# Fitting a helical minibinder to a RelE/ParE family toxin

How does a helix settle against a surface that mixes greasy side chains, charges and exposed backbone? Covering nonpolar groups is generally favorable, but polar groups that lose their water need new partners. That was the problem posed by a patch of strands and loops on our target, a type II toxin-antitoxin system RelE/ParE family toxin from Bacillota.

The target sequence: MFEIIYSKKAVKFLKKQDKPTQKRIVTAISKLPLEGDIKKLQGVEGYRLRVGNFRVLFDVNGVIIDIIDIGNRGQIYKGV

The starting 67-residue minibinder: ESAFERLVRRFAENPNTPAQRKAQGRLVMRLREAGVKPSALSSAELVRYAAEISPAFARRVDELLRQ

Backbone model:
């Protein structure tokens, strides 16, 4: 029973992707926070969900899942 | 309704500080890291995990679950 909120940056990234990719990423996000390939970030607050070659940065505040950023691996940490 | 589902519901039904919201999120992620199924945990087990985050949050979780 968690609410998912996307940052403007995450929405912008998703809009650049084709529909199958959007669906794959959104489906993986919908299973947060308990399911997925998740690791805690080091040195900053938050977590990373891996979806193929994509990474999703998120945090969990109460019952809200904040999607902070989405990007390709190697690129995602530049905006953190 | 499991103890975890009751905790989540009662957390949502009560006013919370930013620190309490952060602690609740950290509890959820700690349970996932531990590889436990949250719905299988007792109230006492949830309080024990909450204590790993802080004693104050453990007391908050215990209070919410005892309502």
């Amino acid at each position: 029973m968690f609410e998912i909120i996307y940052s403007k940056k995450a929405v912008k990234f998703l809009k650049k992707q084709d529909k199958p990719t959007q669906k794959r990423i959104v489906t993986a996000i919908s299973k947060l926070p308990l399911e997925g390939d998740i690791k805690k970030l080091q040195g900053v607050e938050g977590y990373r969900l891996r979806v193929g070659n994509f990474r999703v940065l998120f945090d969990v505040n109460g019952v809200i899942i904040d999607i902070i950023d989405i990007g390709n691996r190697g690129q995602i940490y530049k905006g953190v | 309704e499991s103890a975890f589902e009751r905790l989540v519901r009662r957390f949502a039904e009560n006013p919370n500080t930013p620190a309490q919201r952060k602690a609740q999120g950290r509890l959820v992620m700690r349970l996932r890291e531990a590889g436990v199924k949250p719905s299988a945990l007792s109230s006492a087990e949830l309080v024990r995990y909450a204590a790993e985050i802080s004693p104050a949050f453990a007391r908050r979780v215990d209070e919410l679950l005892r309502q």

Every structure here, like every gain, loss or tie, was a computational estimate rather than a measurement.

The binder's second helix made most of the starting contacts. Its M29 lay among target I38, Y47, F58 and V60, while its K22 and R26 paired with target E45. Each design was built from, and compared with, the best one so far, the current lead. All replacements were in the binder.

## The polar contacts and their neighbors

Looking at A12R with R60K, the predicted binding verdict was favorable. Binder position 12 rested against target V63 before and after, and binder position 60 had no lasting contact either way, so the contacts did not explain the gain. Both replacements entered the current lead.

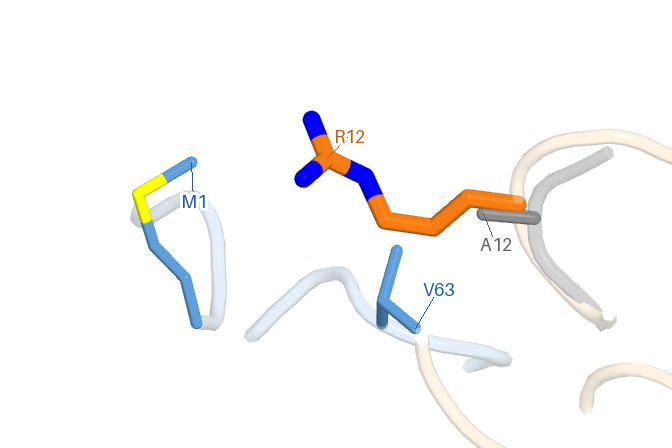
A12R beside target M1 and V63, with the old side chain gray, the new one orange and target residues blue. Throughout, dashed lines are the polar contacts of just the one model drawn; the text counts only contacts that most of the models share.

Let's talk about R12A, K22R and E63R. Together they left predicted binding about the same, and the current lead stood. Binder K22 had formed a salt bridge with target D59 and a hydrogen bond with N61, whereas arginine only grazed target E45 and N61. Alanine still met target V63, and binder position 63 stayed unengaged.

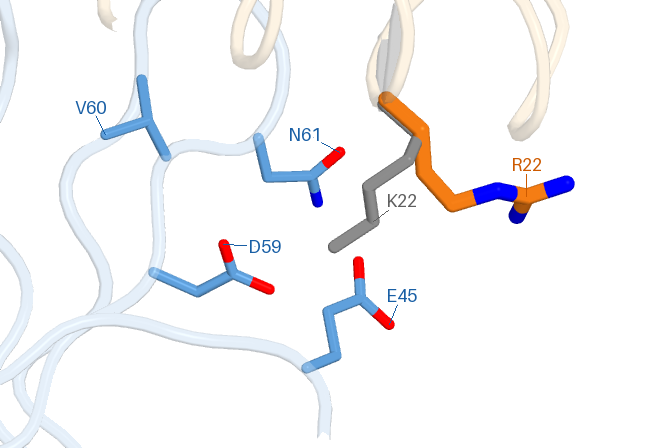
K22R near target E45, D59 and N61.

R12Y with R26W and R32H was likely a wash, and was not kept. Histidine retained contact with target L34 and I38 but lost arginine's hydrogen bonds to the L34 and G36 backbone. Tryptophan traded a salt bridge to target E45 for a hydrogen bond, and tyrosine stayed against V63. A new hydrogen bond from binder K22 to the target's V60 backbone may have compensated.

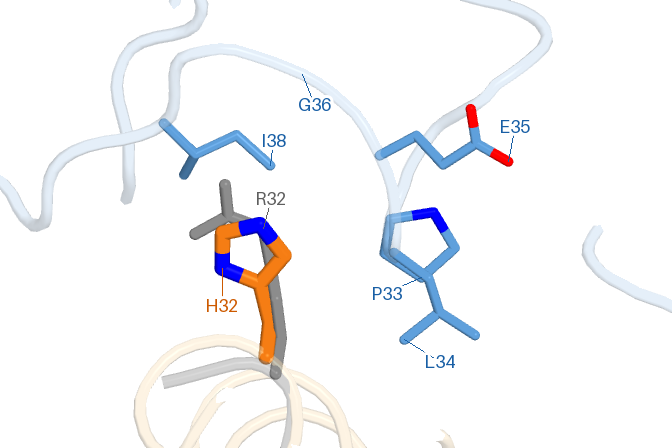
R32H near target L34, G36 and I38.

The combined F11D, K22D and R32E change hurt predicted binding badly. The old residues had reached target G62, the E45 and D59 pair, and the L34 loop, respectively, but the variant could not be placed reliably. Adding acids near an already acidic patch may have caused repulsion.

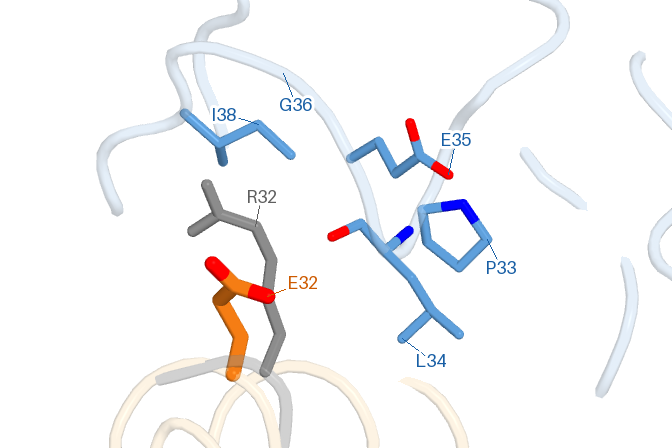
R32E, overlaid on the earlier design's pose, near target L34, E35 and G36.

## The hydrophobic strand face

The verdict on K22R, Q24L and M29L was sharply reduced predicted binding. Methionine had touched target P33, I38, Y47, F58 and V60, while its successor reached only Y47. Binder L24 stayed against target G62, but R22 disengaged and binder R26 lost its salt bridge. Target F2 now met binder F4 and V8 instead of V28, suggesting a shifted pose.

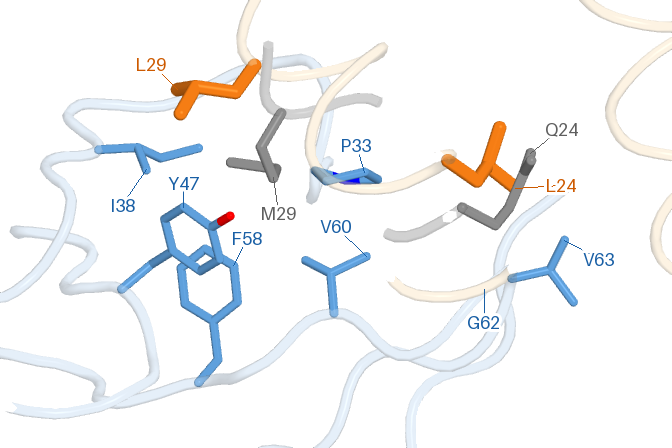
M29L and Q24L with target I38, Y47, F58, V60 and G62.

Looking at M29L alone, the computed verdict was strongly unfavorable. Leucine kept target I38, Y47 and V60 but lost P33 and F58, and the hydrogen bond to target N61 passed from binder K22 to R21. Here we had an isolated replacement. Both side chains are hydrophobic, so shape probably mattered: flexible, unbranched methionine can reach where shorter, forked leucine cannot.

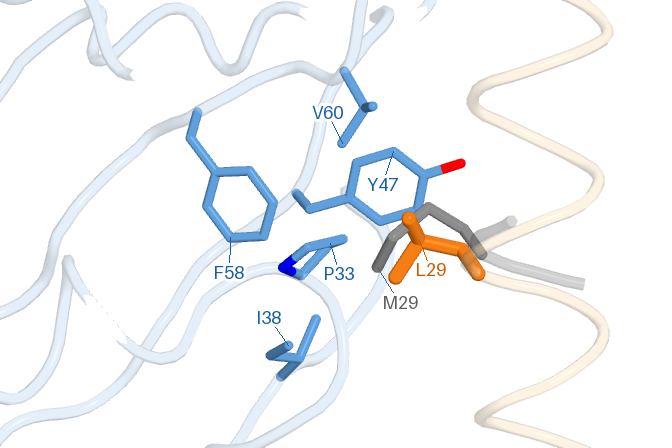
M29L among target P33, I38, Y47, F58 and V60.

Let's talk about R12V, M29W and R32M. They weakened predicted binding greatly and left no trustworthy pose. Tryptophan may have been too bulky for methionine's place by target Y47, and M32 lacked arginine's side-chain donors for the target backbone, but these effects could not be separated.

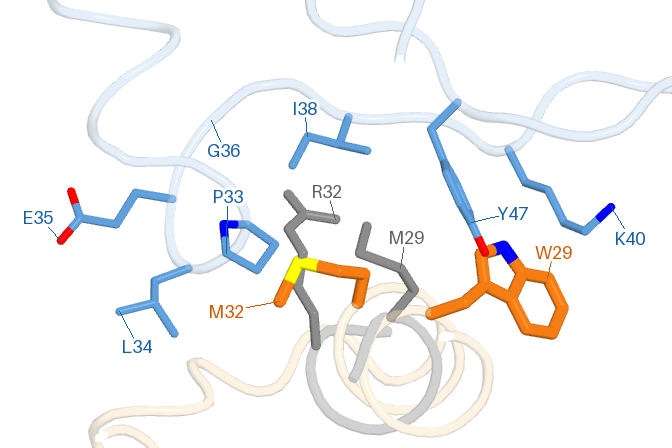
M29W and R32M near target L34, G36, I38 and Y47.

V8Y with Q24Y and R32I was likely a major setback. Binder Y8 turned glancing contacts with target M1 and V63 into closer ones, hydrogen bonding to the M1 backbone, and Y24 stayed against target G62. Isoleucine touched target P33 and L34 but gave up I38 and the backbone hydrogen bonds, while binder P38 left target L34. No single replacement could be blamed.

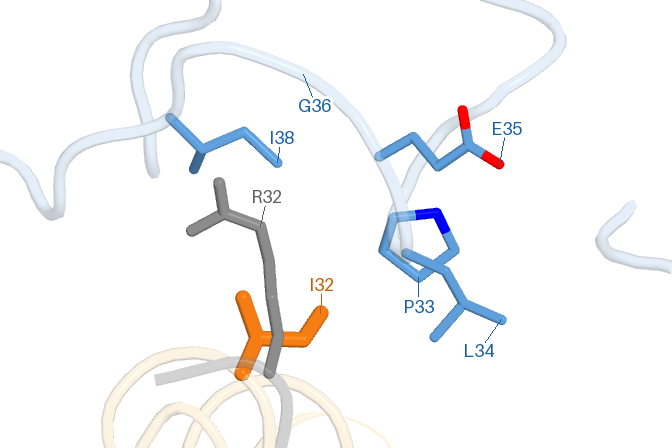
R32I near target P33, L34 and I38.

The E33L change helped predicted binding. Glutamate had found no stable partner, whereas leucine settled against target I38 and Y47. Binder M29 touched those same residues one helical turn away, so leucine plausibly extended an existing hydrophobic patch while removing a charge from its edge. This design became the current lead.

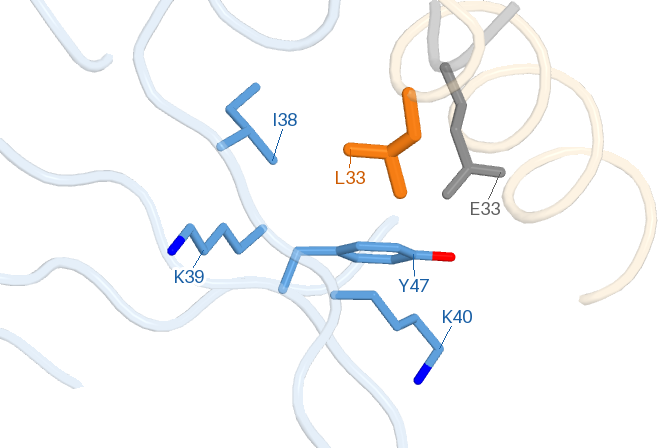
E33L beside target I38, K39, K40 and Y47.

## The amino terminus, acidic patch and G62 loop

The verdict on E5D was essentially unchanged predicted binding. Either acid only brushed target M1, so shortening the side chain probably had little to disturb. The current lead kept E5.

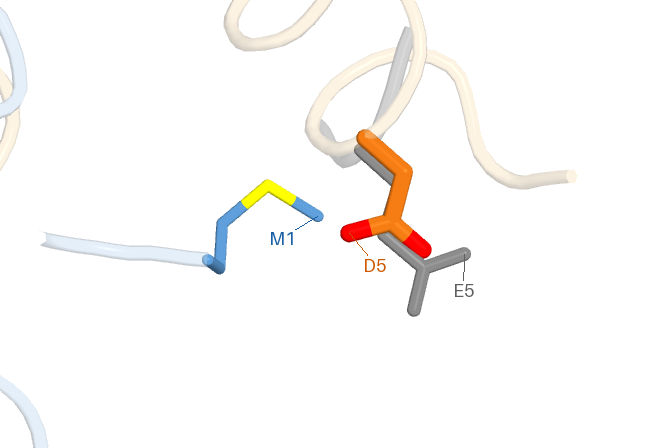
E5D beside target M1.

Looking at K22Y, Q24S and R26Y, the predicted verdict was heavily unfavorable, with no dependable pose. The two basic residues had supplied salt bridges to the target's E45 and D59 patch, and glutamine had covered target G62. Exchanging both charges for bulky rings may have contributed.

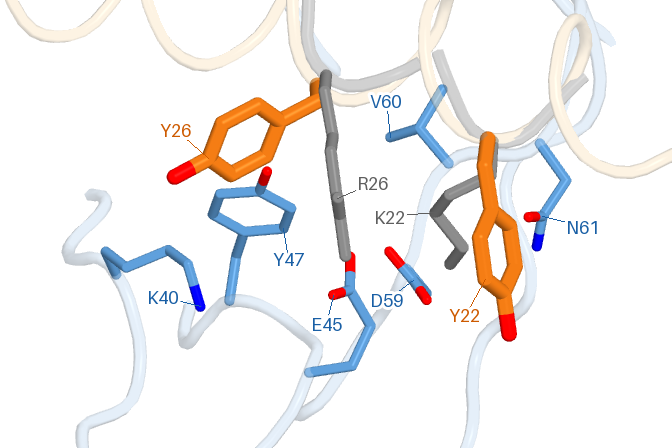
K22Y and R26Y, overlaid on the earlier design's pose, near target E45, Y47 and D59.

Let's talk about K22Q, G25Y and R32W. Predicted binding fell steeply, and the binder's placement was uncertain. Binder G25 had sat just within reach of target V60 and G62, perhaps leaving no room for tyrosine. The design also removed lysine's salt bridges and the arginine that bonded to the target's L34 loop, so crowding was only one candidate.

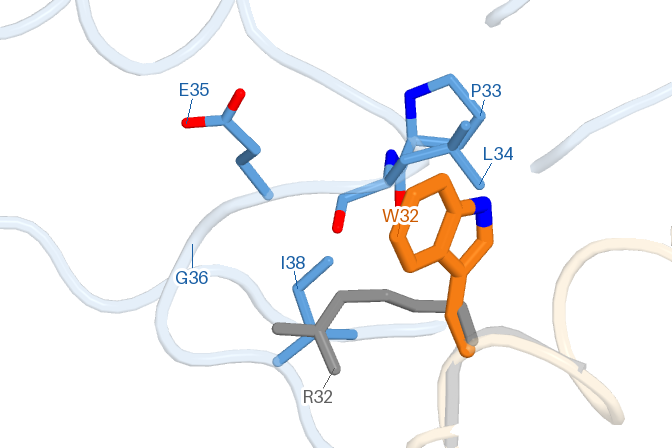
R32W, overlaid on the earlier design's pose, near target P33, L34 and I38.

R21N with K22E was likely a wash, and the current lead stayed. Asparagine preserved the backbone-to-backbone hydrogen bond with target G62. Glutamate merely skimmed target N61, the salt bridges from binder positions 22 and 26 vanished, and binder M29 lost target I38. That a charge reversal was tolerated suggested those bridges were dispensable, perhaps because exposed ion pairs compete with water.

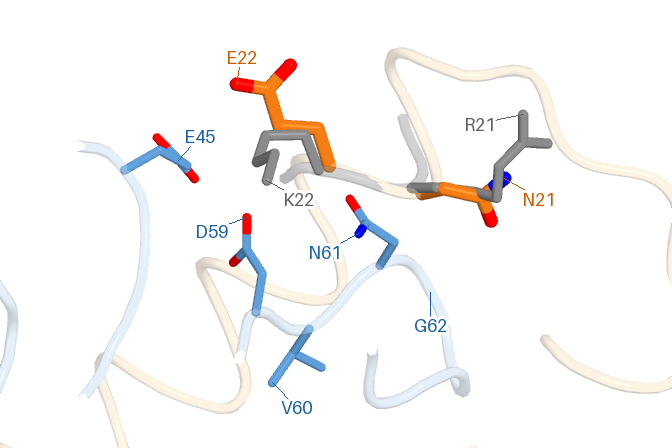
R21N and K22E near target E45, D59, N61 and G62.

The R21Y change hurt predicted binding. Tyrosine kept the contact with target N61 and the backbone bond to G62, but no longer nestled against that glycine. Arginine and asparagine had both done so, hinting that a rigid ring fitted this loop less well.

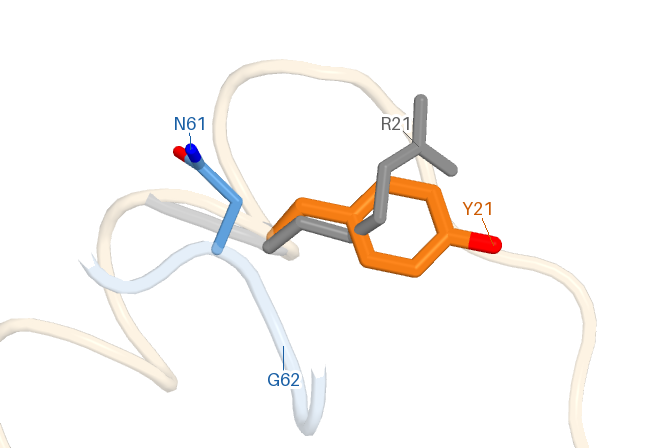
R21Y beside target N61 and G62.

## The hydrophobic center and its flanks

The verdict on A19S, M29I and R32A was reduced predicted binding. Binder position 19 remained unengaged. Isoleucine held target Y47, F58 and V60 but lost I38, alanine retained only target L34, and binder L33 slipped off target Y47. Thinner coverage of the hydrophobic face was a plausible cause.

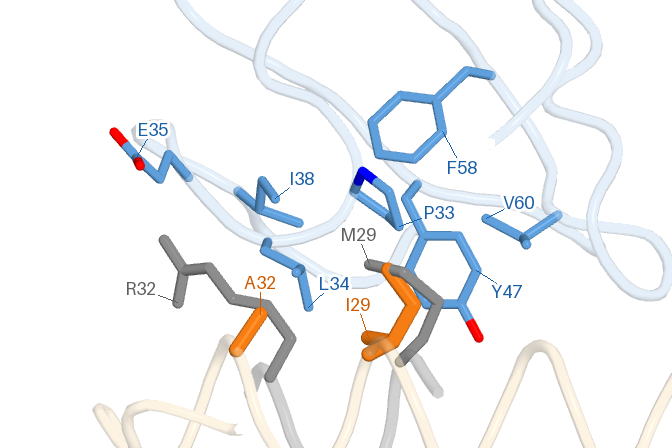
M29I and R32A with target L34, I38, Y47, F58 and V60.

Looking at Q24F, R32V and E63R, the predicted verdict was favorable. Phenylalanine kept glutamine's contact with target G62 and added F2, while binder F4 and F11 gained contacts with target F2 and G62, respectively. Valine kept only target L34, surrendering arginine's backbone hydrogen bonds, and binder R63 found no lasting partner. Aromatic packing around target F2 may have outweighed the losses, though no replacement was tested alone. All three joined the current lead.

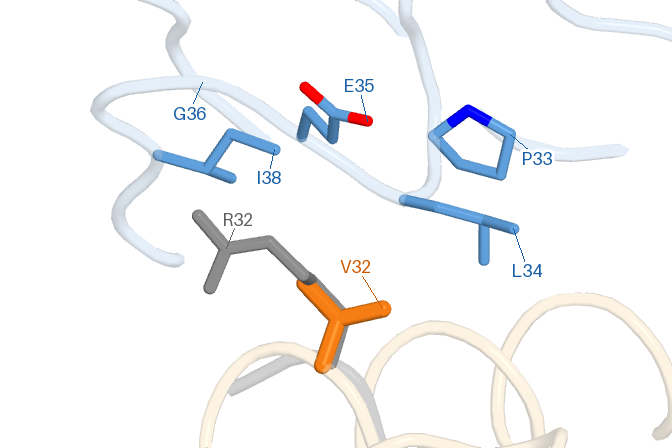
R32V near target P33, L34, G36 and I38.

Let's talk about F11M, R21P and P38A. They cut predicted binding severely. Methionine only grazed target G62, where phenylalanine had rested, alanine lost a faint contact with target L34, and binder F4 left target F2. Binder P21 kept the backbone bond to target G62 but lost the close packing. Proline may also have strained the helix.

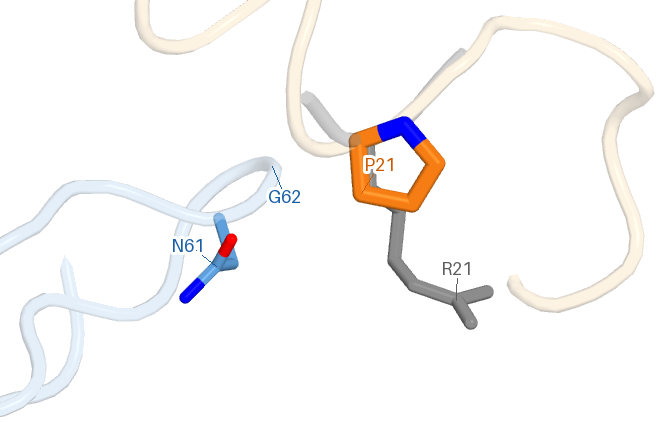
R21P beside target N61 and G62.

R12F with K22H was likely a setback. Phenylalanine stayed against target V63 but lost the hydrogen bond that arginine now made to the target's M1 backbone. Histidine offered a hydrogen bond to target E45 in place of salt bridges to E45 and D59, and binder R26 lost its bridge too. Since similar bridge losses had been tolerated earlier, they were probably not the whole explanation.

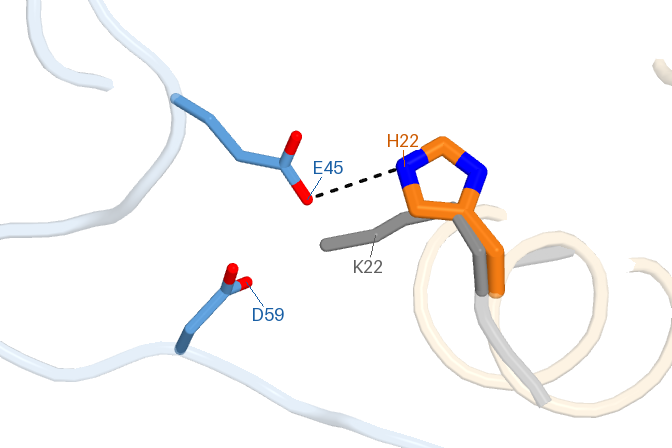
K22H beside target E45 and D59.

## The whole interface

The best design overall carried A12R, Q24F, R32V, E33L, R60K and E63R. It was predicted to bind far better than the start, with a confidently modelled interface.

Its sequence: ESAFERLVRRFRENPNTPAQRKAFGRLVMRLVLAGVKPSALSSAELVRYAAEISPAFARKVDRLLRQ

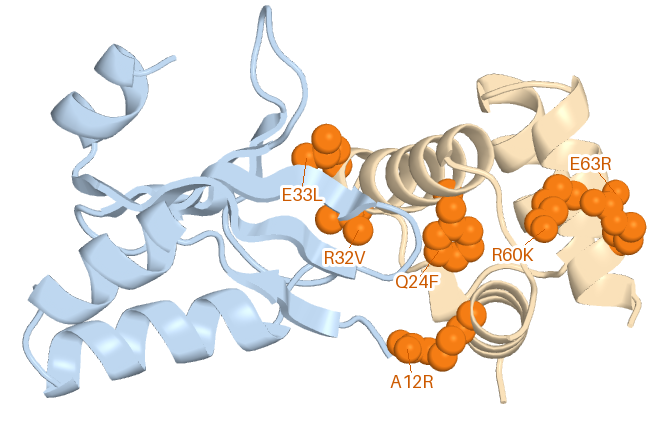
The final complex, with the target pale blue, the binder pale orange and side chains that differ from the start as orange spheres.

So what did this target want? The predictions favored a hydrophobic center, with flexible methionine at binder position 29 against target I38, Y47, F58 and V60, and leucine at binder position 33 extending the patch. Alongside, the favored design covered target F2 with binder F4, F24 and V28. At binder position 21, the predictions accepted arginine or asparagine, lying close to target G62 and bonding backbone to backbone.

The edges appeared more forgiving. Binder R12, K22 and R26 supplied polar contacts, yet each was replaced in some design without predicted loss, and valine could serve at position 32. The predictions argued most directly against leucine at binder position 29 and tyrosine at 21. With less certainty, because other replacements came along, they also disfavored tryptophan or isoleucine at 29, bulk at 25, proline at 21, and several new acids across the binding face.